# Shaping a nanobody against a PqqD family protein

The target is a PqqD family protein from Thermomonas sp.

Target sequence: MEHRRLRRSPDALATQVDGDIMMLVLSTGMYHSLSGVAARIWEVLETPSTLDEISARIAEEYGVSLEQCRMDTQAFLADLSRAGLVDDFA

Starting nanobody, numbered sequentially along the chain: QVQLVESGGGLVQAGGSLRLSCAVSGRTDRISYAGWFRQAPGKEREFVATIDWNDGSTLYADSVKGRFTISRDTAKNMVFLQMNSLKIEDTALYYCAVEVGYSSFDESYPIGIIYWGQGTQVTVSS

Folding the sequences together gives this model.
């Protein structure tokens, strides 16, 4: 994950609702929502990005420790990948 | 991933009661909140109740306060909604939702994924 470039999955349909992001995974029919910092991370993924790129941007924007932000972001992105919402760009 | 299965919906007369259940399975180690939402025909999905997974504190929509009670069983990963004194306007598709949290920040500034169930229908007749 560290050097992998991640992208929004083409299997995920997403729309913004009052600052949240509502998503449907087409192959499974499952809905998910992202709020707060998670919604911002999804916005950053409009451009395929690495964990380090995402973490640096989020840590700067929210004024938090880069080391802690990277750990939190990594766990979040791993679960987004398991849900089919992000995948490798290559 | 997290999977939610609601049950307990049905047809009930006004003034009656129902108890909704939601079984949460999968990666449940980071659940931060659980809640119930509802969507009536022709209306947007609206908040009904939430419960903090860790400390059990609750929040209710004004329209259901005093009539509905949310609870959870953290050992069995279950969420419940006890609905008493049901009214016709409570008719809706009721969704269970759980938030999985990832934030370690000092502030209440969540990095969250909300997983949704497919809903259980509640119909209140006069």
């Amino acid at each position: 994950m560290e050097h992998r470039r991640l992208r929004r999955s083409p299997d995920a349909l997403a729309t913004q609702v009052d600052g949240d992001i509502m998503m449907l995974v087409l192959s499974t029919g499952m809905y998910h929502s992202l709020s707060g910092v998670a919604a911002r991370i999804w916005e950053v993924l409009e451009t395929p990005s690495t964990l380090d790129e995402i973490s640096a941007r989020i840590a700067e924007e929210y004024g938090v420790s880069l080391e802690q932000c990277r750990m939190d972001t990594q766990a979040f992105l791993a679960d987004l990948s398991r849900a089919g919402l992000v995948d490798d760009f290559a | 991933q997290v999977q939610l299965v609601e049950s307990g919906g049905g047809l009930v007369q006004a003034g009656g009661s129902l108890r909704l259940s939601c079984a949460v399975s999968g990666r449940t180690d980071r659940i931060s909140y659980a809640g119930w939402f509802r969507q009536a025909p022709g209306k947007e999905r609206e908040f009904v109740a939430t419960i903090d997974w860790n400390d059990g504190s609750t929040l209710y929509a004004d329209s259901v306060k005093g009539r509905f009670t949310i609870s959870r069983d953290t050992a069995k990963n279950m969420v419940f909604l006890q609905m008493n004194s049901l009214k016709i306007e409570d008719t809706a598709l009721y969704y269970c939702a759980v938030e999985v949290g990832y934030s370690s920040f000092d502030e209440s500034y969540p990095i969250g994924i909300i997983y949704w169930g497919q809903g259980t229908q509640v119909t209140v007749s006069s």

Every structure and binding outcome described here comes from computation, and none has been measured.

## The CDR3 loop and the target's helices

The first candidate carries the binder substitutions S104N/Y109H/I114L, and computed binding drops sharply. In the starting design, binder S104 hydrogen-bonds to target Q68 and D72, Y109 rests against target V37 and Y62, and I114 pairs its backbone with target S33. The variant cannot be placed reliably on the target, and no single substitution can be blamed. The starting sequence remains the working design.

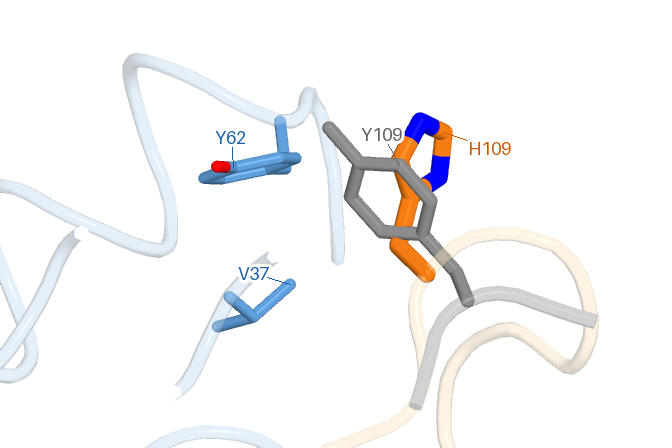
Binder Y109H beside target V37 and Y62, with the old side chain in gray, the new one in orange and target residues in blue. Here and below, any dashes link polar atoms that lie close in one sampled model; the text counts only contacts that most of the models share.

With S104R alone, the modelled interaction gets stronger. Arginine keeps the backbone hydrogen bond to target D72 but gives up serine's other contacts with target Q68 and D72. A positive charge may suit the surroundings of that aspartate, although no salt bridge appears and the contacts do not explain the gain. R104 enters the working design.

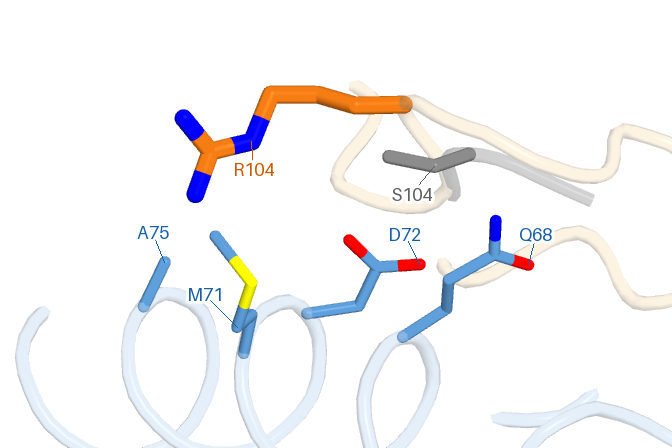
Binder S104R with target Q68, M71, D72 and A75.

F105L/Y109I/G112L makes a much poorer predicted binder. In the working design, binder F105 lies against target Q68 and M71, while Y109 touches target V37, Y62 and V64 and hydrogen-bonds to D72. Binder G112 pairs its backbone with target S35. Isoleucine lacks tyrosine's hydroxyl, and leucine might crowd the close approach that glycine allows, but without a dependable pose these remain guesses. The candidate is dropped.

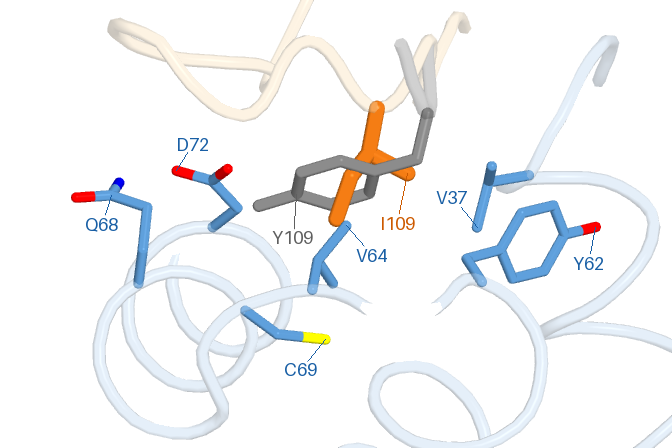
Binder Y109I among target V37, Y62, V64 and D72.

Next comes F105D/I113L, and computed binding goes up. Binder D105 only grazes target Q68, so the phenylalanine's packing seems dispensable here. At binder position 113, leucine keeps target F76 and L80 and exchanges L34 for H32 and D79. Elsewhere, binder Y109 gains target C69, and R104 loses its backbone bond to target D72. This comparison cannot divide the credit, and both substitutions are carried forward.

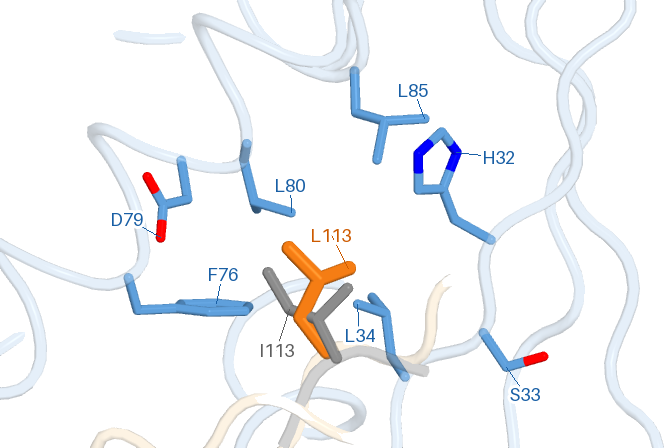
Binder I113L with target H32, L34, F76, D79 and L80.

## Around target V37 and F76

S108G is predicted to be severely damaging. Binder S108 only brushes target V64, and glycine makes no lasting contact, so local packing explains little. Farther away, binder Y102 loses target F76, E99 loses its hydrogen bond to target S35, and Q1 leaves target R82, although L113 and I114 gain contacts. Glycine's flexibility may unsettle the loop, and S108 is kept.

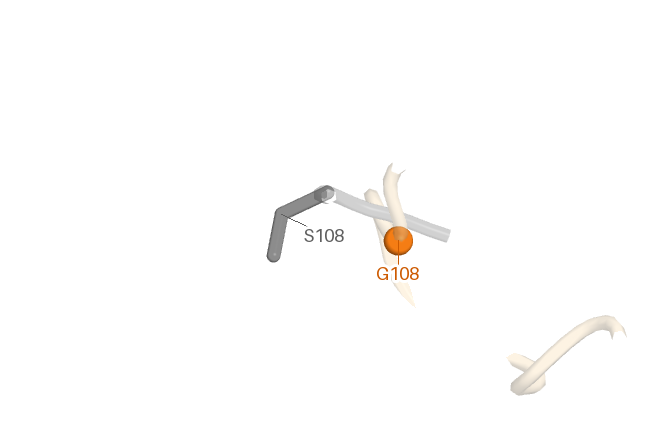
Binder S108G, with the old binder laid onto the new pose and no target residue near enough to draw.

P110R is predicted to be tolerated, leaving binding about the same. Both residues make the same backbone hydrogen bond with target V37, which may be why such different side chains can serve. Some packing shifts nearby: binder Y109 trades target V37 and C69 for D72, and L113 loses target F76. The working design retains proline.

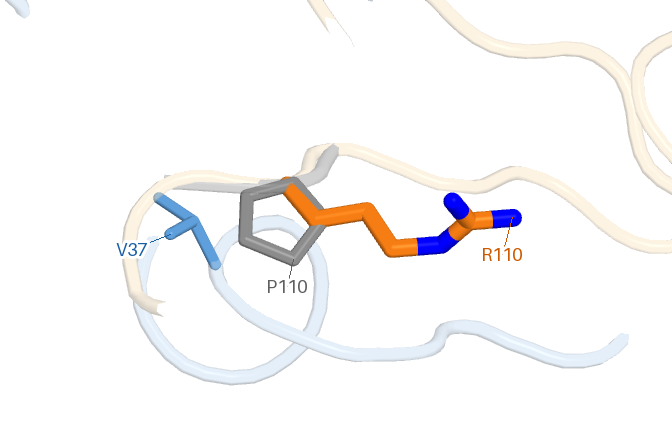
Binder P110R next to target V37.

Under E99Q/Y102S/Y115I, the modelled interaction becomes far weaker. Binder Y102 normally lies across target A75, F76 and D79 and hydrogen-bonds to that aspartate, while E99 bonds to target S35. Neither replacement holds a steady contact, whereas binder I115 still meets target H32. Binder R30 takes over the salt bridge to target D79 from R27. Losing the ring at 102 is a plausible cause, though it is not isolated, and all three substitutions are discarded.

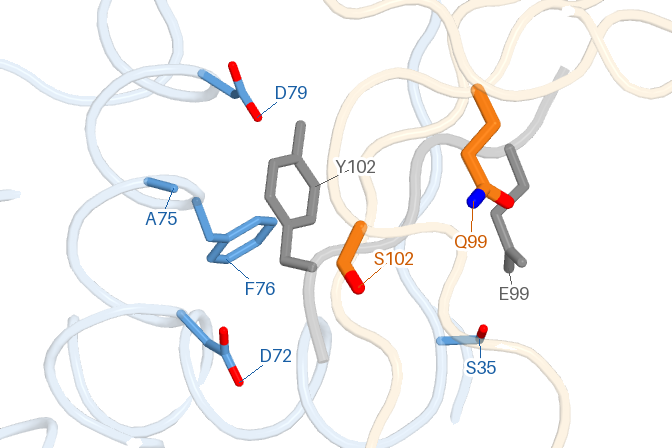
Binder Y102S and E99Q with target S35, A75, F76 and D79.

The single substitution I111A sends computed binding steeply down. Isoleucine packs against target V37, A38 and F76, whereas alanine scarcely reaches the first two. Binder Y109 also loses target Y62 and V64, and E99 loses target S35. This hydrophobic patch appears to need a side chain large enough to fill it, perhaps also to support neighboring contacts. I111 stays.

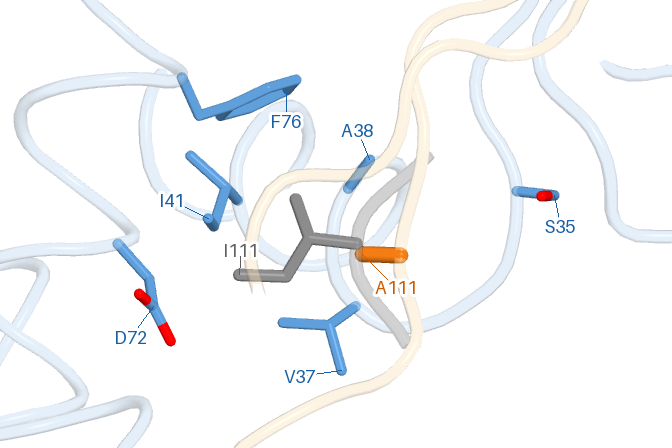
Binder I111A facing target V37, A38, I41 and F76.

S103A/D105Y is computed to be strongly unfavorable. Binder position 103 stays in marginal contact with target D72, and Y105 adds packing against target V64 and Q68. However, binder E99 loses its bond to target S35, and the salt bridge to target D79 passes from binder R27 to R30, which sits near the like charge of target R82. Added local packing need not improve the whole interface, and the pair is rejected.

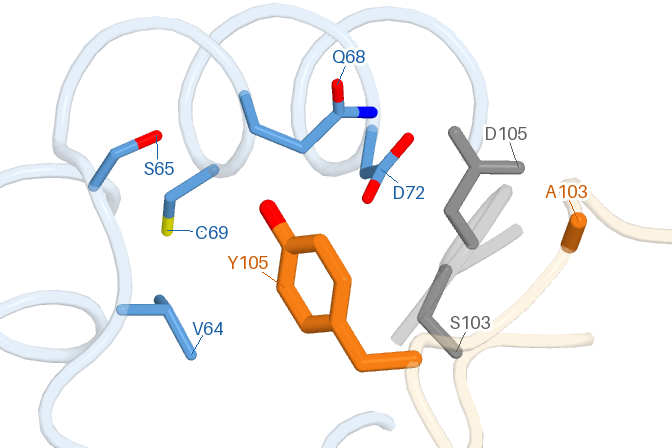
Binder D105Y and S103A near target V64, Q68 and D72.

The candidate R30W/Y102W/D106N is a far poorer predicted binder. Binder R30 and D106 have only glancing contacts to lose, with target A75 and V64 respectively, but Y102 has its packing and hydrogen bond on the target helix. None of the new residues engages the target steadily, and binder P110 loses its backbone bond with target V37. A larger ring does not replace tyrosine in this combination, which is set aside.

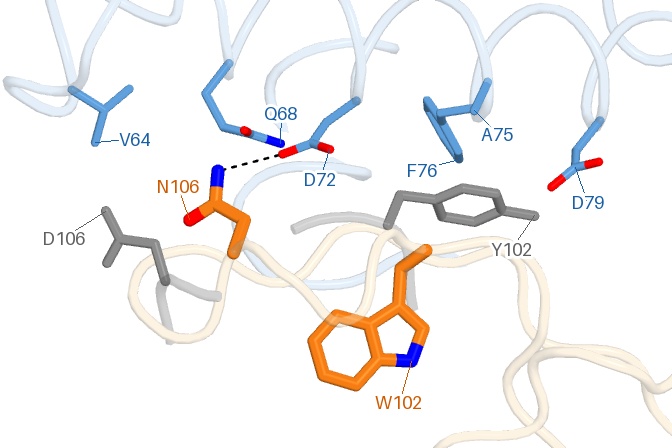
Binder Y102W and D106N with target V64, A75, F76 and D79.

## Where the target's strand meets its helix

With R27Y/L113W, computed binding goes down. Binder W113 keeps leucine's partners, adds target L34, A83 and L85, and hydrogen-bonds to target H32. Meanwhile, binder Y27 makes no stable contact, so the salt bridge from R27 to target D79 is gone. That loss may outweigh the new packing, or tryptophan may be too bulky for the site. Neither substitution is adopted.

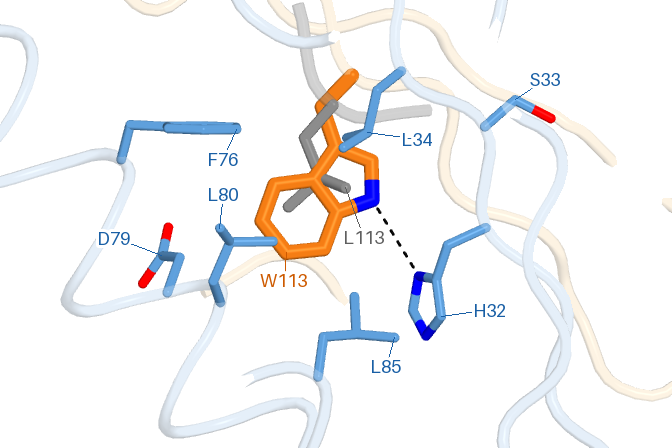
Binder L113W among target H32, L34, F76, L80 and L85.

E99S/D106E/P110N weakens the modelled interaction. Binder N110 preserves the backbone bond with target V37, but S99 lacks glutamate's hydrogen bond to target S35, probably because it is too short. Binder E106 finds no steady partner, Y109 loses target C69, and L113 loses target F76. Any of these could contribute, and the working design is unchanged.

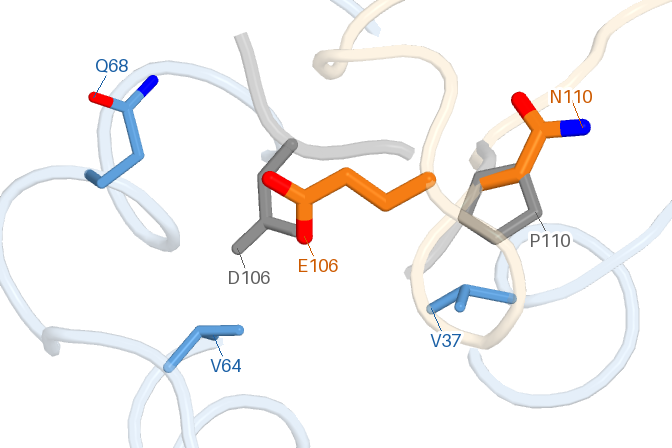
Binder P110N and D106E with target V37, V64 and Q68.

L113I restores the starting residue and is computed to be unfavorable. Isoleucine still touches target F76 and L80 but misses H32 and D79. Because this reversal comes alone, it shows that leucine itself helps in this background, and suggests that it contributed to the gain from F105D/I113L. The two are isomers, and leucine's more distant branch point may better span strand and helix. L113 is retained.

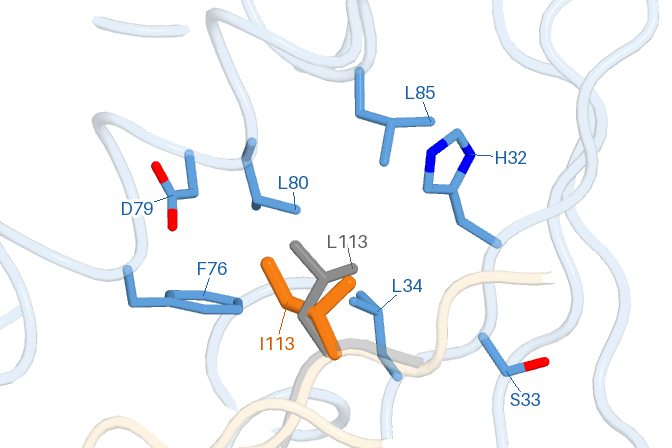
Binder L113I with target H32, F76, D79 and L80.

For Y102N/L113A/I114Y, computed binding falls a long way. No trustworthy pose emerges, so the new contacts are unknown. The substitutions shrink two binder side chains that cover target F76 and D79, and put a large ring where binder I114 lies against target S33. Lost hydrophobic packing is a reasonable inference, and the candidate goes no further.

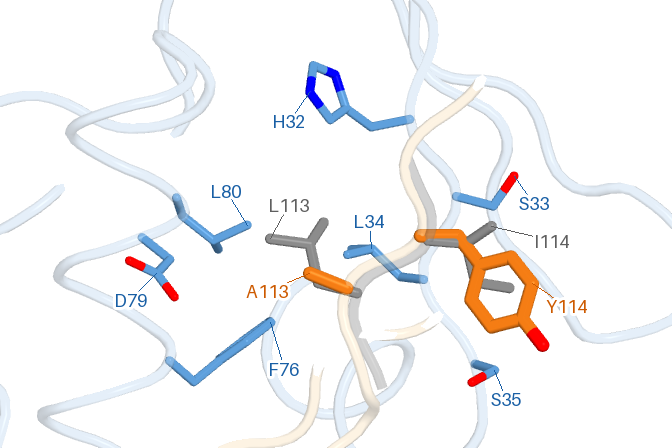
Binder I114Y and L113A near target H32, S33, F76 and L80, with the variant laid onto the earlier design's pose.

S108P/I111A/L113I is predicted to be highly damaging. This variant also lacks a reliable pose. Two of its substitutions are already unfavorable alone: I111A reduces packing around target V37, A38 and F76, and L113I loses target H32 and D79. The effect of proline at binder position 108, near target V64, therefore cannot be judged. The working design stands.

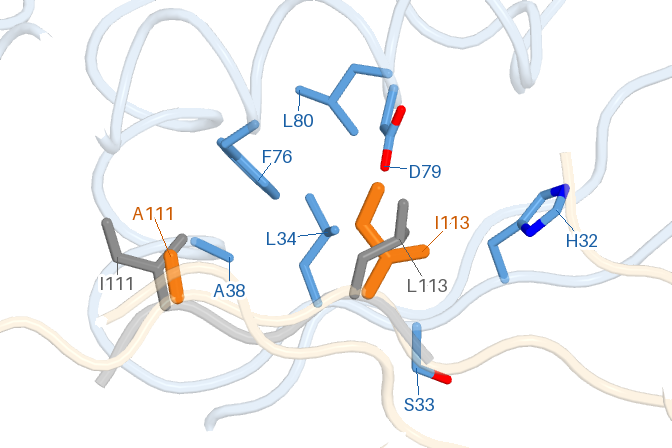
Binder L113I and I111A with target H32, A38, F76 and L80.

## Along the target helix from Q68 to R82

V100F/G101V/R104S yields a better predicted binder. Like the residues they replace, binder F100 only skims target D79, V101 has no steady contact, and S104 lightly touches target Q68 and D72. Binder Q1 loses target R82. The contacts do not explain the gain, though a change in the loop's preferred shape is possible. All three substitutions join the working design, so the earlier benefit of R104 does not make it essential.

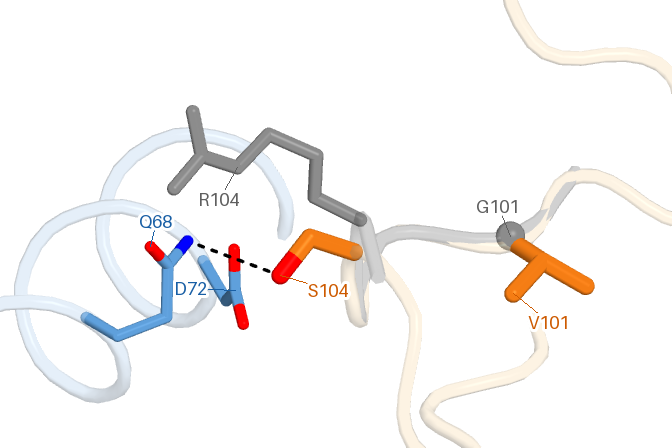
Binder R104S and G101V with target Q68 and D72.

After I111L/I114S, computed binding is essentially unchanged. Binder L111 still covers target V37, A38 and F76, exchanging I41 for D72. Binder S114 loses the packing against target S33 but keeps the backbone bond, and L113 gains target L34 and D79. Leucine seems to supply the bulk that alanine lacks at 111. With no clear gain, the working design keeps both isoleucines.

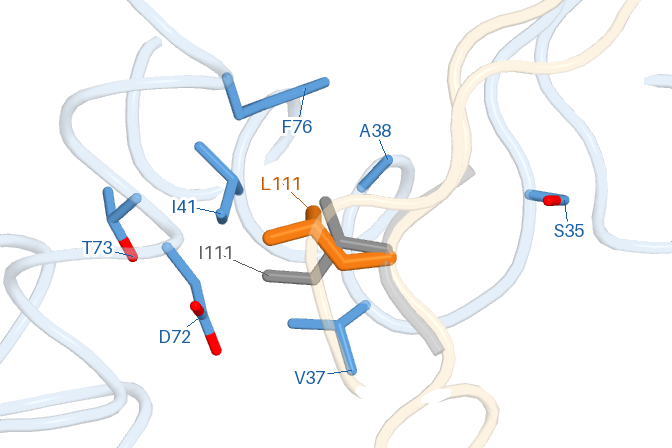
Binder I111L among target V37, A38, I41, D72 and F76.

F100W/S104R/L113Q makes the modelled interaction much weaker. Binder F100 and S104 have only faint target contacts, whereas L113 sits against target H32 and L80. Polar glutamine may suit that largely hydrophobic site poorly, but the variant has no dependable pose and the other substitutions may also matter. None is kept.

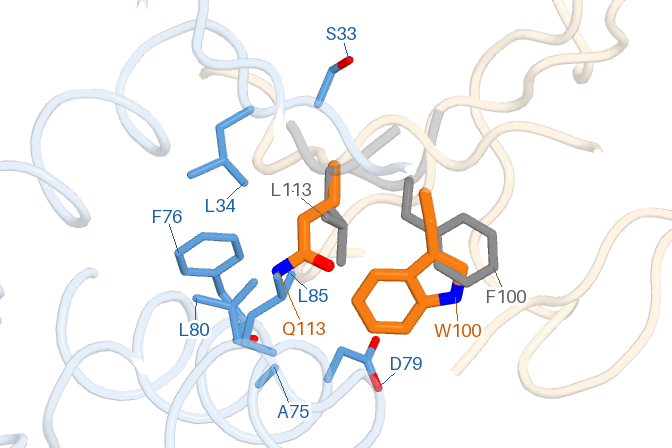
Binder L113Q and F100W near target L34, F76, D79 and L80, with the variant laid onto the earlier design's pose.

Y102R lowers computed binding. Arginine still lies along target A75, F76 and D79, and replaces tyrosine's hydrogen bond to D79 with a salt bridge. It also brings positive charge close to target R82, while binder E99 loses target S35 and Y109 loses target Y62. Repulsion or the missing ring may outweigh the new ion pair. Y102 remains.

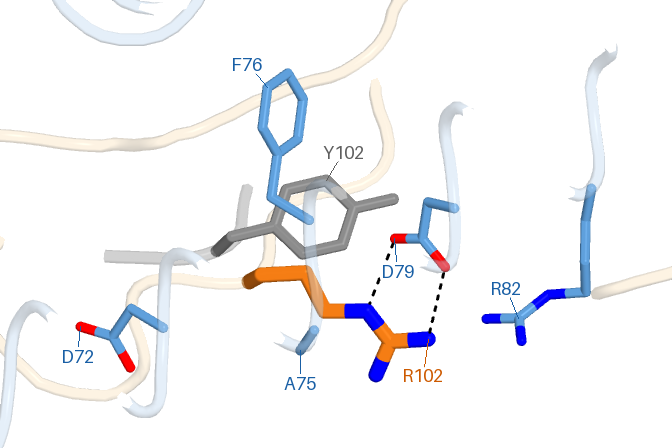
Binder Y102R with target A75, F76, D79 and R82.

## The interface as a whole

The best design carries V100F/G101V/F105D/I113L relative to the start, with position 104 back at serine. It is a far better predicted binder than the starting nanobody, and its interface is modelled with confidence.

Final sequence: QVQLVESGGGLVQAGGSLRLSCAVSGRTDRISYAGWFRQAPGKEREFVATIDWNDGSTLYADSVKGRFTISRDTAKNMVFLQMNSLKIEDTALYYCAVEFVYSSDDESYPIGLIYWGQGTQVTVSS

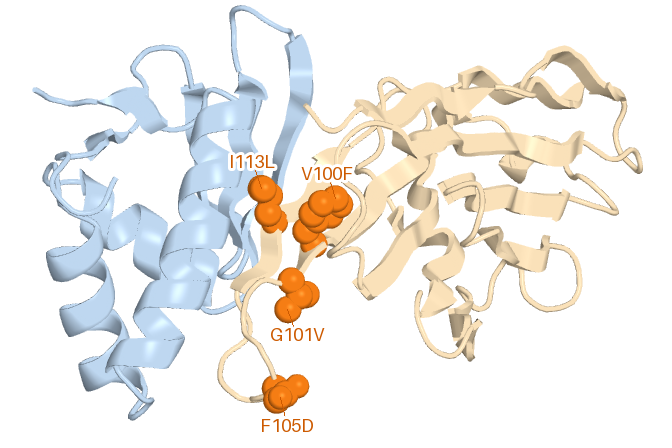
The whole final complex, with the target in pale blue, the binder in pale orange and side chains that differ from the start as orange spheres.

The predictions favor a binder whose backbone pairs with the target's strand and the start of the following helix: binder W116, I114, G112 and P110 bond to target Y31, S33, S35 and V37, respectively. Positions 110 and 114 can accept some other side chains while keeping those bonds. Alongside, binder Y115 packs against target H32, and framework W116 covers target M22, Y31 and H32.

On the helices, the predictions favor a bulky aliphatic residue at binder 111, leucine over isoleucine at 113, and tyrosine at 102. Binder Y109 adds aromatic packing around target V37 and Y62, E99 hydrogen-bonds to target S35, and R27 forms a salt bridge with target D79, although none of these three is tested alone. The favored design also has F100 and V101, despite their minimal contact with the target.

The predictions argue against alanine at binder 111, glycine at 108, and arginine at 102, where its charge approaches target R82. They also discourage gaining local packing at the expense of the polar contacts to target S35 and D79.